Side-chain changes in a minibinder for a DksA C4-type domain-containing protein

We begin with a 75-residue minibinder of two helices, for which the prediction finds no reliable way of sitting on its target, a DksA C4-type domain-containing protein from Alcaligenaceae. Every structure here is computed, and every effect on binding is a prediction model's judgment of the interface rather than a measurement.

Here is the target: MTEARARLDFLTVTYPRLFPVGPLAWGFEHGDGWTELIATLCERLNTILEADSDARFGVRQVKEKFGALRFYYELKQARDDTVRLIRQAVDLAETASASVCESCGRPSQMRRDDGWYTTRCELCYPNPA

And here is the starting design: NEEEKQRLLKEYEYYIQGRRPVHKKISPLIDRLEDDGDKLSPEEKAQIEKDIKIYEEAMQPSVQKQREIAIKLFG

Co-folded model of the target and the binder:
Amino acid sequence: MTEARARLDFLTVTYPRLFPVGPLAWGFEHGDGWTELIATLCERLNTILEADSDARFGVRQVKEKFGALRFYYELKQARDDTVRLIRQAVDLAETASASVCESCGRPSQMRRDDGWYTTRCELCYPNPA
Amino acid sequence: NEEEKQRLLKEYEYYIQGRRPVHKKISPLIDRLEDDGDKLSPEEKAQIEKDIKIYEEAMQPSVQKQREIAIKLFG
């Protein structure tokens, strides 16, 4: 288990309001390179939820799909401003993932090669194959 | 100690892998809500949410055991 992967797994202990039922059923389904991006998002979400004590939040799944981060969650009993702030924070993180190498975390861009989407730098995914 | 840590890491991974059959059933439902939600009727959304909750509840015993291990490893 890599240090980055261990840090990802520990987020489920660090942020109980984001993971109310404990660890994700399938873990984090992306490469280690998005670890810092996810950690930053979790900190932001936790801060937003601290301002709305009645809100019920839970992460459902965190994965890569079509080269970008997909961060799926459930939110109930939140004020309208909480709903908007959470959507905005998640949208920004998902958008930013298209510029962060999924494997190593260095700056990158989304690449499309014969219907295949990936966001990996030249060192992690030499192009063309 | 390091030997105990490695045993706990293997047990932690065991519970994740044991839930893979449920993953195959629930992941497409989550994708439908997130990708096609604006194309779904309110009744279709409600049914998908119900199905997701059933699978989430079925996984609860396994998730709770894994949480106990996570506290030992990372707490």
């Amino acid at each position: 288990m890599t240090e980055a992967r261990a840090r990802l797994d520990f987020l489920t202990v660090t942020y109980p309001r984001l993971f109310p039922v404990g660890p994700l059923a399938w873990g984090f389904e992306h490469g280690d390179g998005w670890t810092e991006l996810i950690a930053t998002l979790c900190e932001r979400l936790n801060t937003i939820l601290e301002a709305d004590s009645d809100a019920r939040f839970g992460v459902r799944q965190v994965k890569e799909k079509f080269g970008a981060l997909r961060f799926y969650y459930e939110l109930k009993q939140a004020r309208d401003d909480t709903v908007r702030l959470i959507r905005q924070a998640v949208d920004l993180a998902e958008t930013a993932s298209a510029s962060v190498c999924e494997s190593c975390g260095r700056p990158s861009q989304m690449r499309r090669d014969d219907g295949w989407y990936t966001t990996r730098c030249e060192l992690c995914y030499p192009n063309p194959a | 100690n390091e030997e105990e840590k490695q045993r706990l890491l293997k047990e932690y991974e065991y519970y994740i892998q044991g839930r893979r059959p449920v993953h195959k059933k629930i992941s497409p439902l989550i994708d439908r809500l997130e990708d096609d939600g604006d194309k779904l009727s309110p009744e279709e959304k409600a049914q998908i949410e119900k199905d997701i909750k059933i699978y989430e509840e079925a996984m609860q015993p396994s998730v709770q055991k894994q949480r106990e291990i996570a506290i030992k490893l990372f707490g």

Each candidate is made from the best design so far, the incumbent, and compared with it.

Our first candidate carries H23I, in the binder's first helix, and computed binding goes down. A polar ring gives way to a branched hydrocarbon, but neither version has a trustworthy placement, so there are no contacts to explain the loss. We keep His23.

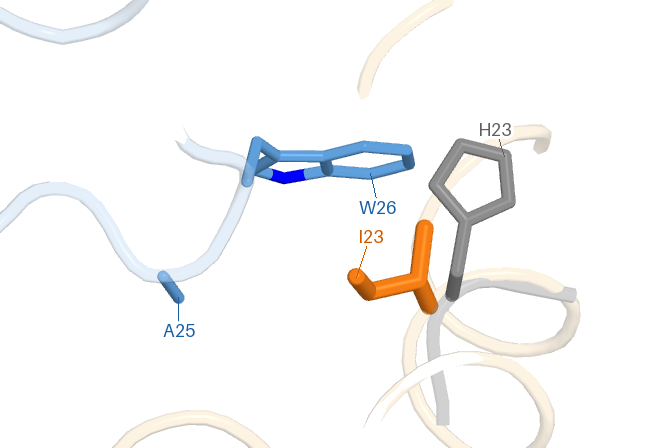
H23I near target Ala25 and Trp26, with the old binder laid onto the new pose, the old side chain in gray, the new one in orange and target residues in blue. The close-ups each come from a single predicted structure, whose polar contacts are dashed; only those that persist from model to model count as bonds in the text.

Further along that helix, E34Y brings a large predicted gain. The binder now has a defined pose, in which its Tyr34 rests against target Arg60, Tyr72 and Tyr73 and hydrogen-bonds to Arg60 and the backbone of Tyr73. A ring tipped with a hydroxyl suits such a partly aromatic, partly polar patch, although the gain could also come from removing the glutamate. This candidate becomes the incumbent.

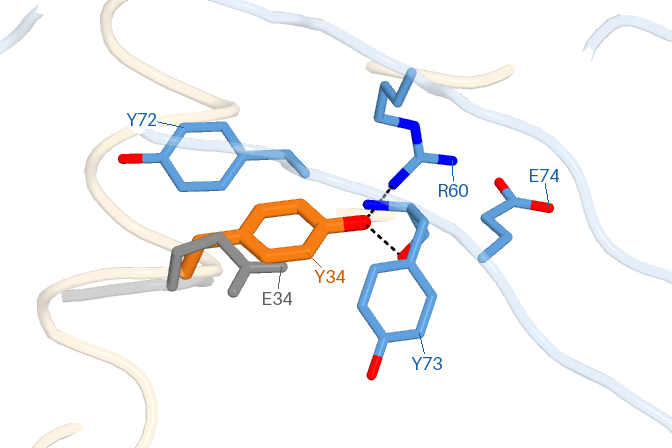
E34Y with target Arg60, Tyr72, Tyr73 and Glu74.

In the second helix, R67G is computed to be favorable. The arginine lies against target Gly22 and Pro23, whereas glycine only grazes Pro23. Glycine usually costs a helix some stability, so one reading is that clearing a bulky side chain away from this target loop is worth the price. Gly67 is carried forward.

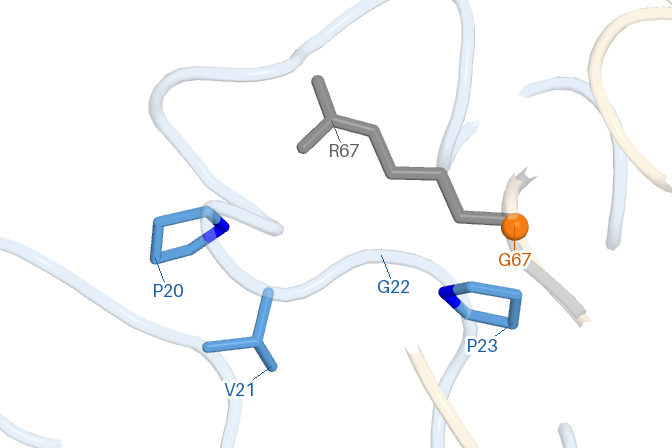
R67G beside target Pro20, Val21, Gly22 and Pro23.

The next candidate pairs I52D with F74K, both in the second helix, and computed binding falls steeply. Binder Ile52 leans on target Arg60, while the aspartate forms a salt bridge with target Lys65. Binder Phe74 nestles among target Ala6, Asp9, Phe10 and Val13, while the lysine finds no lasting partner. The whole pose shifts as well. Trading hydrophobic packing for charge is a plausible cause, but we cannot divide the loss between the changes, and neither is kept.

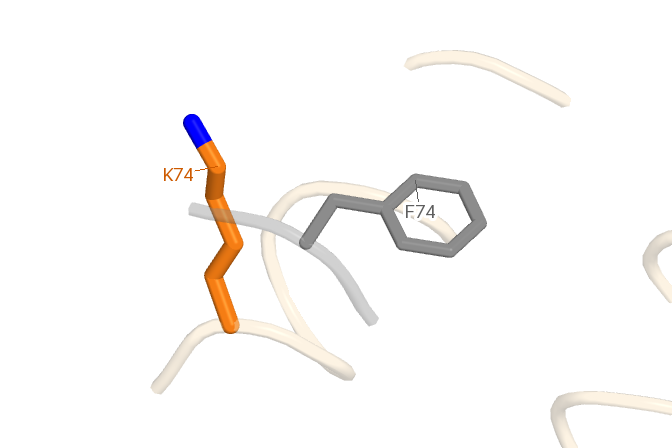
F74K, with the old binder laid onto the new pose and no target residue near enough to draw.

With I16M, in the first helix, predicted binding is essentially unchanged. Both side chains touch target Trp26, and methionine also reaches Gly27, while binder Val63 loses contact with target Gly22. Either hydrophobic residue seems to serve, and the incumbent stays.

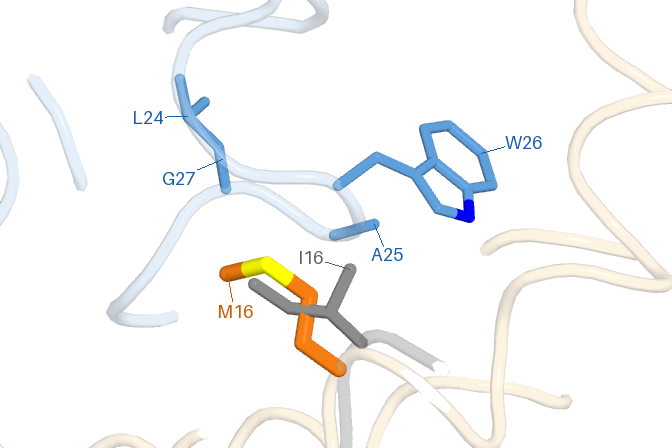
I16M with target Leu24, Ala25, Trp26 and Gly27.

Now take Y34G, whose predicted effect is about neutral. The tyrosine's packing and hydrogen bonds disappear, leaving a glycine that just brushes target Tyr72. Elsewhere, binder His23 gains a hydrogen bond to target Gln61, and binder Ser27 bonds to target Gln61 and Lys63, although binder Tyr12 leaves target Met1. The new bonds may compensate. The result also suggests that E34Y owed much of its predicted gain to the departure of glutamate. The incumbent keeps Tyr34.

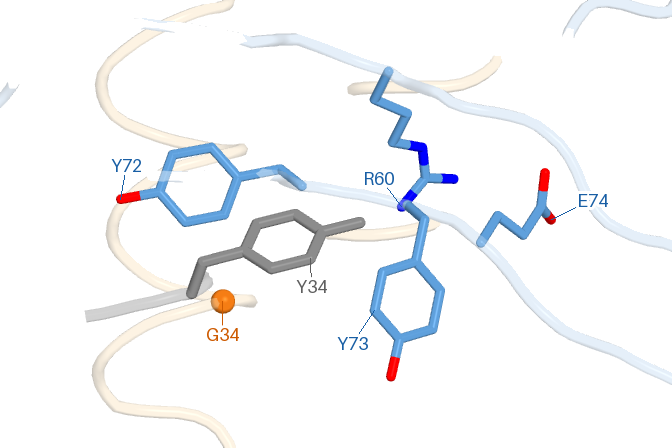
Y34G with target Arg60, Tyr72, Tyr73 and Glu74.

One helical turn away, I30V is computed to be unfavorable. Valine meets the same target residues as isoleucine, Arg60 and Tyr72, but is one carbon smaller, and binder Val63 comes away from target Gly22. Perhaps the shorter side chain fills the space less snugly. Ile30 stays.

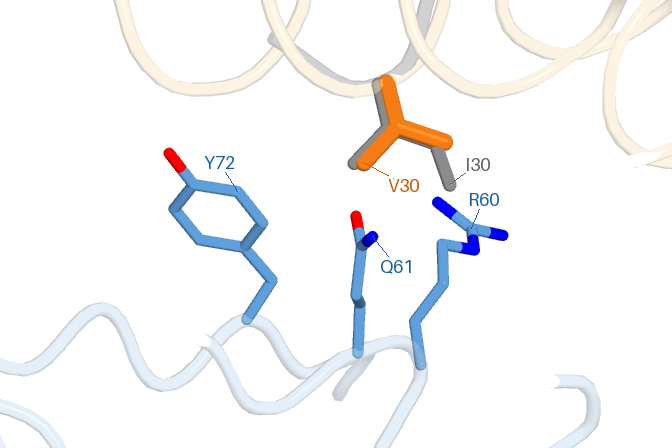
I30V with target Arg60, Gln61 and Tyr72.

Y34M gives a predicted loss. Methionine keeps the packing against target Tyr72 but none of the tyrosine's links to Arg60 and Tyr73. Binder Ile30 and Ile52 also lose their hold on target Arg60, even as binder Ser27 gains hydrogen bonds to target Gln61 and Lys63. Since glycine is tolerated here, the missing ring cannot be the whole explanation, and the wider disturbance around Arg60 is a likelier one. We retain the tyrosine.

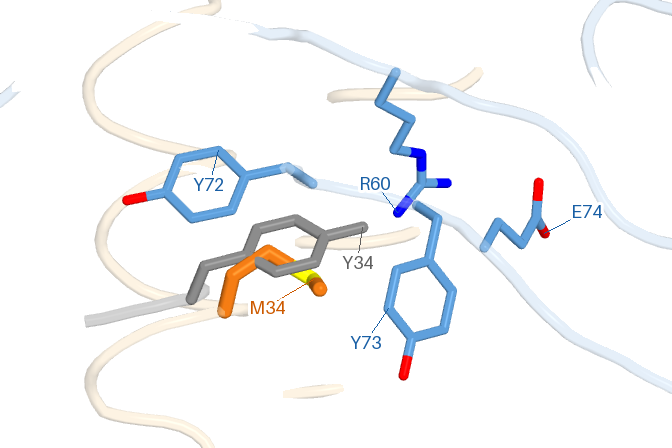
Y34M with target Arg60, Tyr72, Tyr73 and Glu74.

For I26E, in the first helix, the predicted effect is strongly negative. The binder's Ile26 lies against the target's Trp26, which happens to share its number. Glutamate replaces that packing with a hydrogen bond to the tryptophan. Binder Ser27 gains a bond to target Gln61, and binder Val63 loses target Gly22. A hydrogen bond probably cannot repay the cost of putting a charge against a broad, largely nonpolar ring, and the change is dropped.

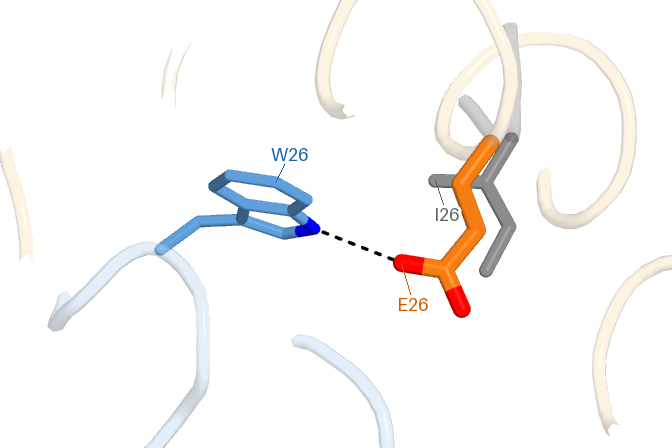
I26E beside the target's Trp26.

Near the end of the second helix, F74S sends computed binding sharply down. Where phenylalanine fits against target Ala6, Asp9, Phe10 and Val13, serine scarcely reaches Phe10 and Val13. Binder Leu73 picks up contact with target Phe10, but binder Tyr12 and Val63 lose target Met1 and Val21, respectively. With position 74 changed alone, we can more safely infer that this helical face of the target favors a large hydrophobic partner. Phe74 remains.

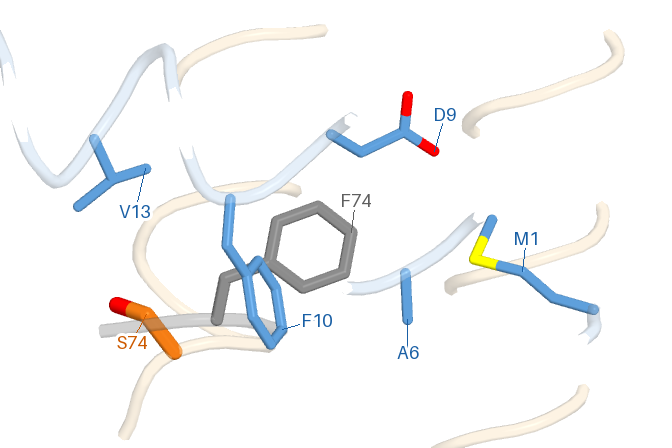
F74S with target Met1, Ala6, Asp9, Phe10 and Val13.

The candidate with I26W shows a large predicted loss. The new tryptophan still touches the target's Trp26 and extends to its Arg60 and Gln61. Meanwhile, binder Ile52 parts from target Arg60, and binder Val63 from target Val21. The bulky double ring may be making its own contacts at the expense of the overall fit. The incumbent holds.

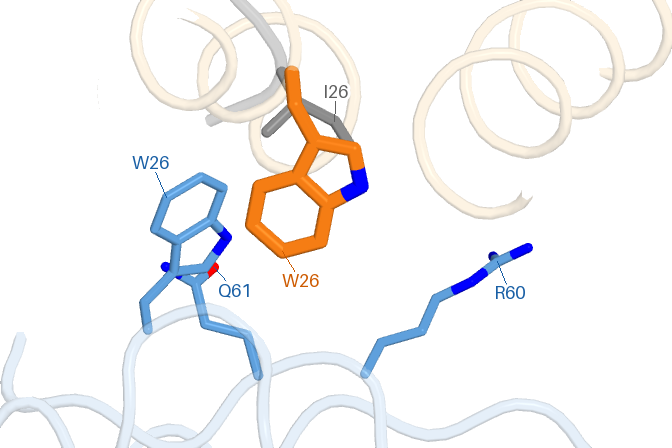
I26W with target Trp26, Arg60 and Gln61.

When D35I in the first helix is combined with Q64N in the second, computed binding goes down. Binder Asp35 makes a salt bridge with target Lys65 and a hydrogen bond to target Tyr72, whereas isoleucine merely rests against Lys65. Binder Asp31 takes up contacts with both target residues, and binder Val63 loses target Val21. At position 64, either amide only skims Val21. The lost salt bridge is the natural suspect, though neither change is tested alone. Both are set aside.

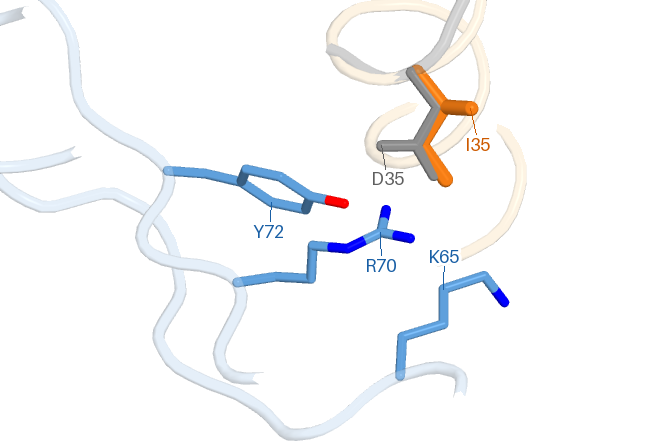
D35I with target Lys65, Arg70 and Tyr72.

Another candidate changes both helices, with I26Y and A70L, and the predicted effect is positive. Tyrosine preserves the isoleucine's contact with the target's Trp26. Binder Ala70 hardly reaches target Val13 and Pro23, while leucine settles against Ala6, Asp9, Phe10 and Pro23. Near the binder's beginning, Lys5 gains a salt bridge with target Glu3 and Leu9 meets target Thr2. Binder Leu9 and Tyr12 leave target Met1, and binder Ile52 leaves target Arg60. It is tempting to credit leucine with filling a gap, but the predicted gain belongs to the pair. Both enter the new incumbent.

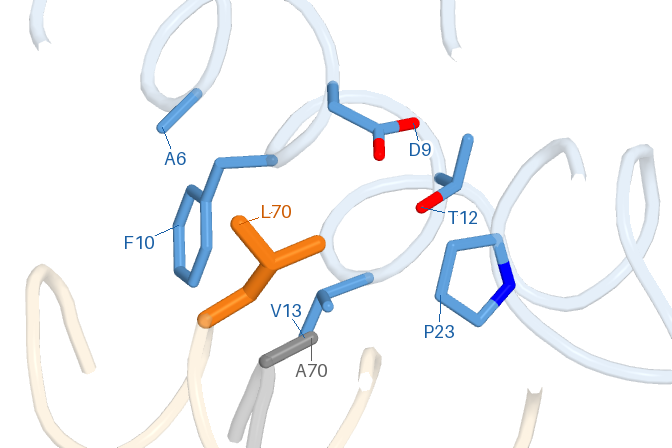
A70L with target Ala6, Asp9, Phe10, Thr12, Val13 and Pro23.

Q66V, in the second helix, is computed to be highly unfavorable. Binder Gln66 lies against target Pro23 and hydrogen-bonds to target Asp9 and the backbone of Leu24. Valine keeps only the proline contact. Although binder Tyr12 and His23 find new contacts, binder Ile16 loses target Trp26, and binder Tyr34 loses its hydrogen bond to target Arg60. Valine is short and branches next to the backbone, which may suit neither the helix nor the space. It is not kept.

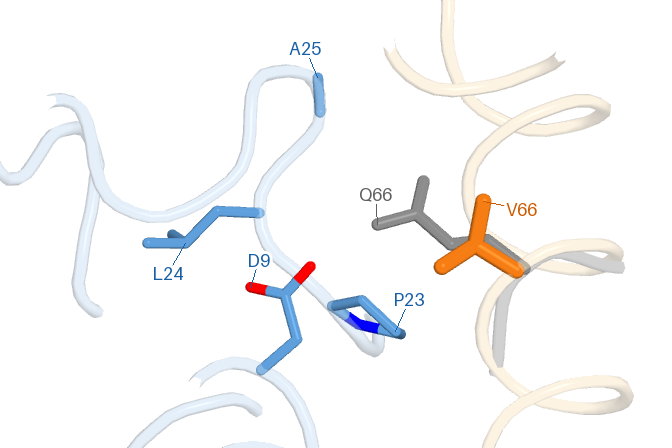
Q66V with target Asp9, Pro23, Leu24 and Ala25.

With Q66M at the same position, computed binding goes up. Methionine also gives up the glutamine's hydrogen bonds and keeps target Pro23, so losing those bonds cannot by itself explain the valine result. Binder Tyr12 trades target Ala6 for Met1, and binder Glu13 now touches Met1 and bonds to its backbone. A long, flexible, nonpolar side chain seems to fit well beside the proline. This candidate takes over as the incumbent.

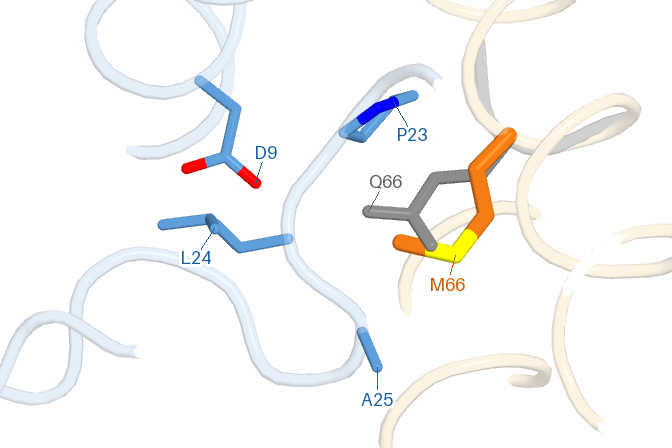
Q66M with target Asp9, Pro23, Leu24 and Ala25.

From there, M66R produces a predicted loss. Arginine forms a salt bridge with target Asp9 and hydrogen bonds to the backbone of target Leu24 and Ala25, but gives up the packing on Pro23. Binder Tyr12 shifts from target Met1 to Arg5 and Ala6, and binder Glu13 loses its bond to Met1. The new polar links may not cover the cost of drawing a charged group out of water. Met66 stays.

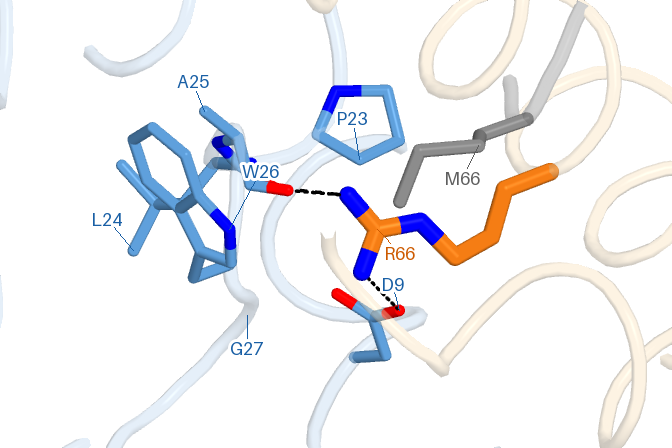
M66R with target Asp9 and the loop from Pro23 to Gly27.

Back in the first helix, Y12L leaves computed binding about where it is. Leucine keeps the contact with target Met1 but lacks the tyrosine's packing and hydrogen bond with target Asp9, and binder Lys5 stops packing against target Glu3. Those contacts appear dispensable, and the incumbent stands.

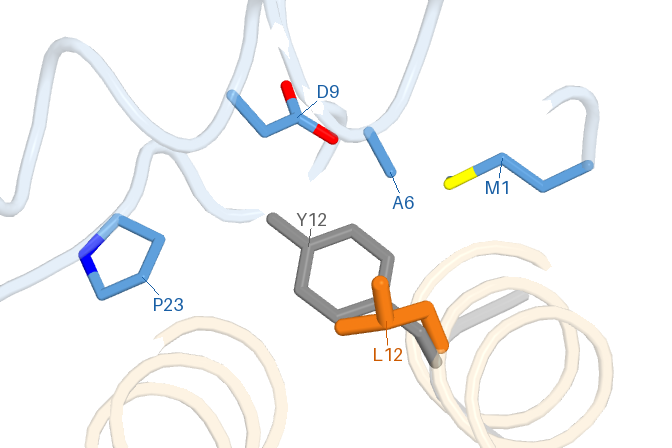
Y12L with target Met1, Ala6, Asp9 and Pro23.

The best design overall is therefore the one carrying I26Y, E34Y, Q66M, R67G and A70L. Its computed binding is far above that of the start, and its interface is predicted with confidence.

Its sequence is: NEEEKQRLLKEYEYYIQGRRPVHKKYSPLIDRLYDDGDKLSPEEKAQIEKDIKIYEEAMQPSVQKMGEILIKLFG

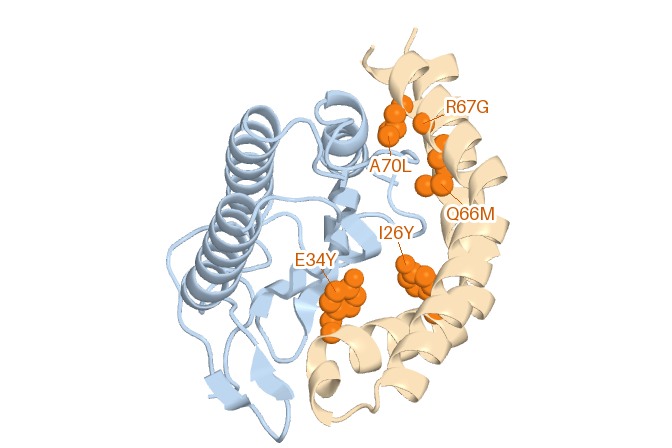
The whole final complex, with the target in pale blue, the binder in pale orange and the side chains that differ from the start as orange spheres.

So what does this target want from a binder? Along the second helix, the predictions favor hydrophobic cover for the target's helix around Ala6, Phe10 and Val13 and its loop at Pro23. That means a large nonpolar side chain such as Phe74, a flexible one such as Met66, and little bulk at 67. Binder Leu70 lies on the same surface, though its support comes only jointly with Tyr26.

Along the first helix, they favor packing around the target's Trp26, with isoleucine or methionine at binder position 16 and isoleucine or tyrosine at 26. Binder Ile30 and Tyr34 cover target Arg60 and Tyr72, although glycine does about as well at 34. In the final model, acidic residues answer the target's basic strands: binder Asp31 pairs with Lys63 and Lys65, Asp35 with Lys65, and Glu49 and Glu56 with Arg60, though none is tested alone.

In the binder, the predictions argue most strongly against serine at 74, glutamate or tryptophan at 26, glutamate at 34 and valine at 66, and more moderately against valine at 30, methionine at 34 and arginine at 66 or 67. Isoleucine at 23 is also disfavored, though tried only in the starting design. Across these candidates, the predictions favor keeping well-fitted nonpolar packing over exchanging it for a new hydrogen bond or salt bridge.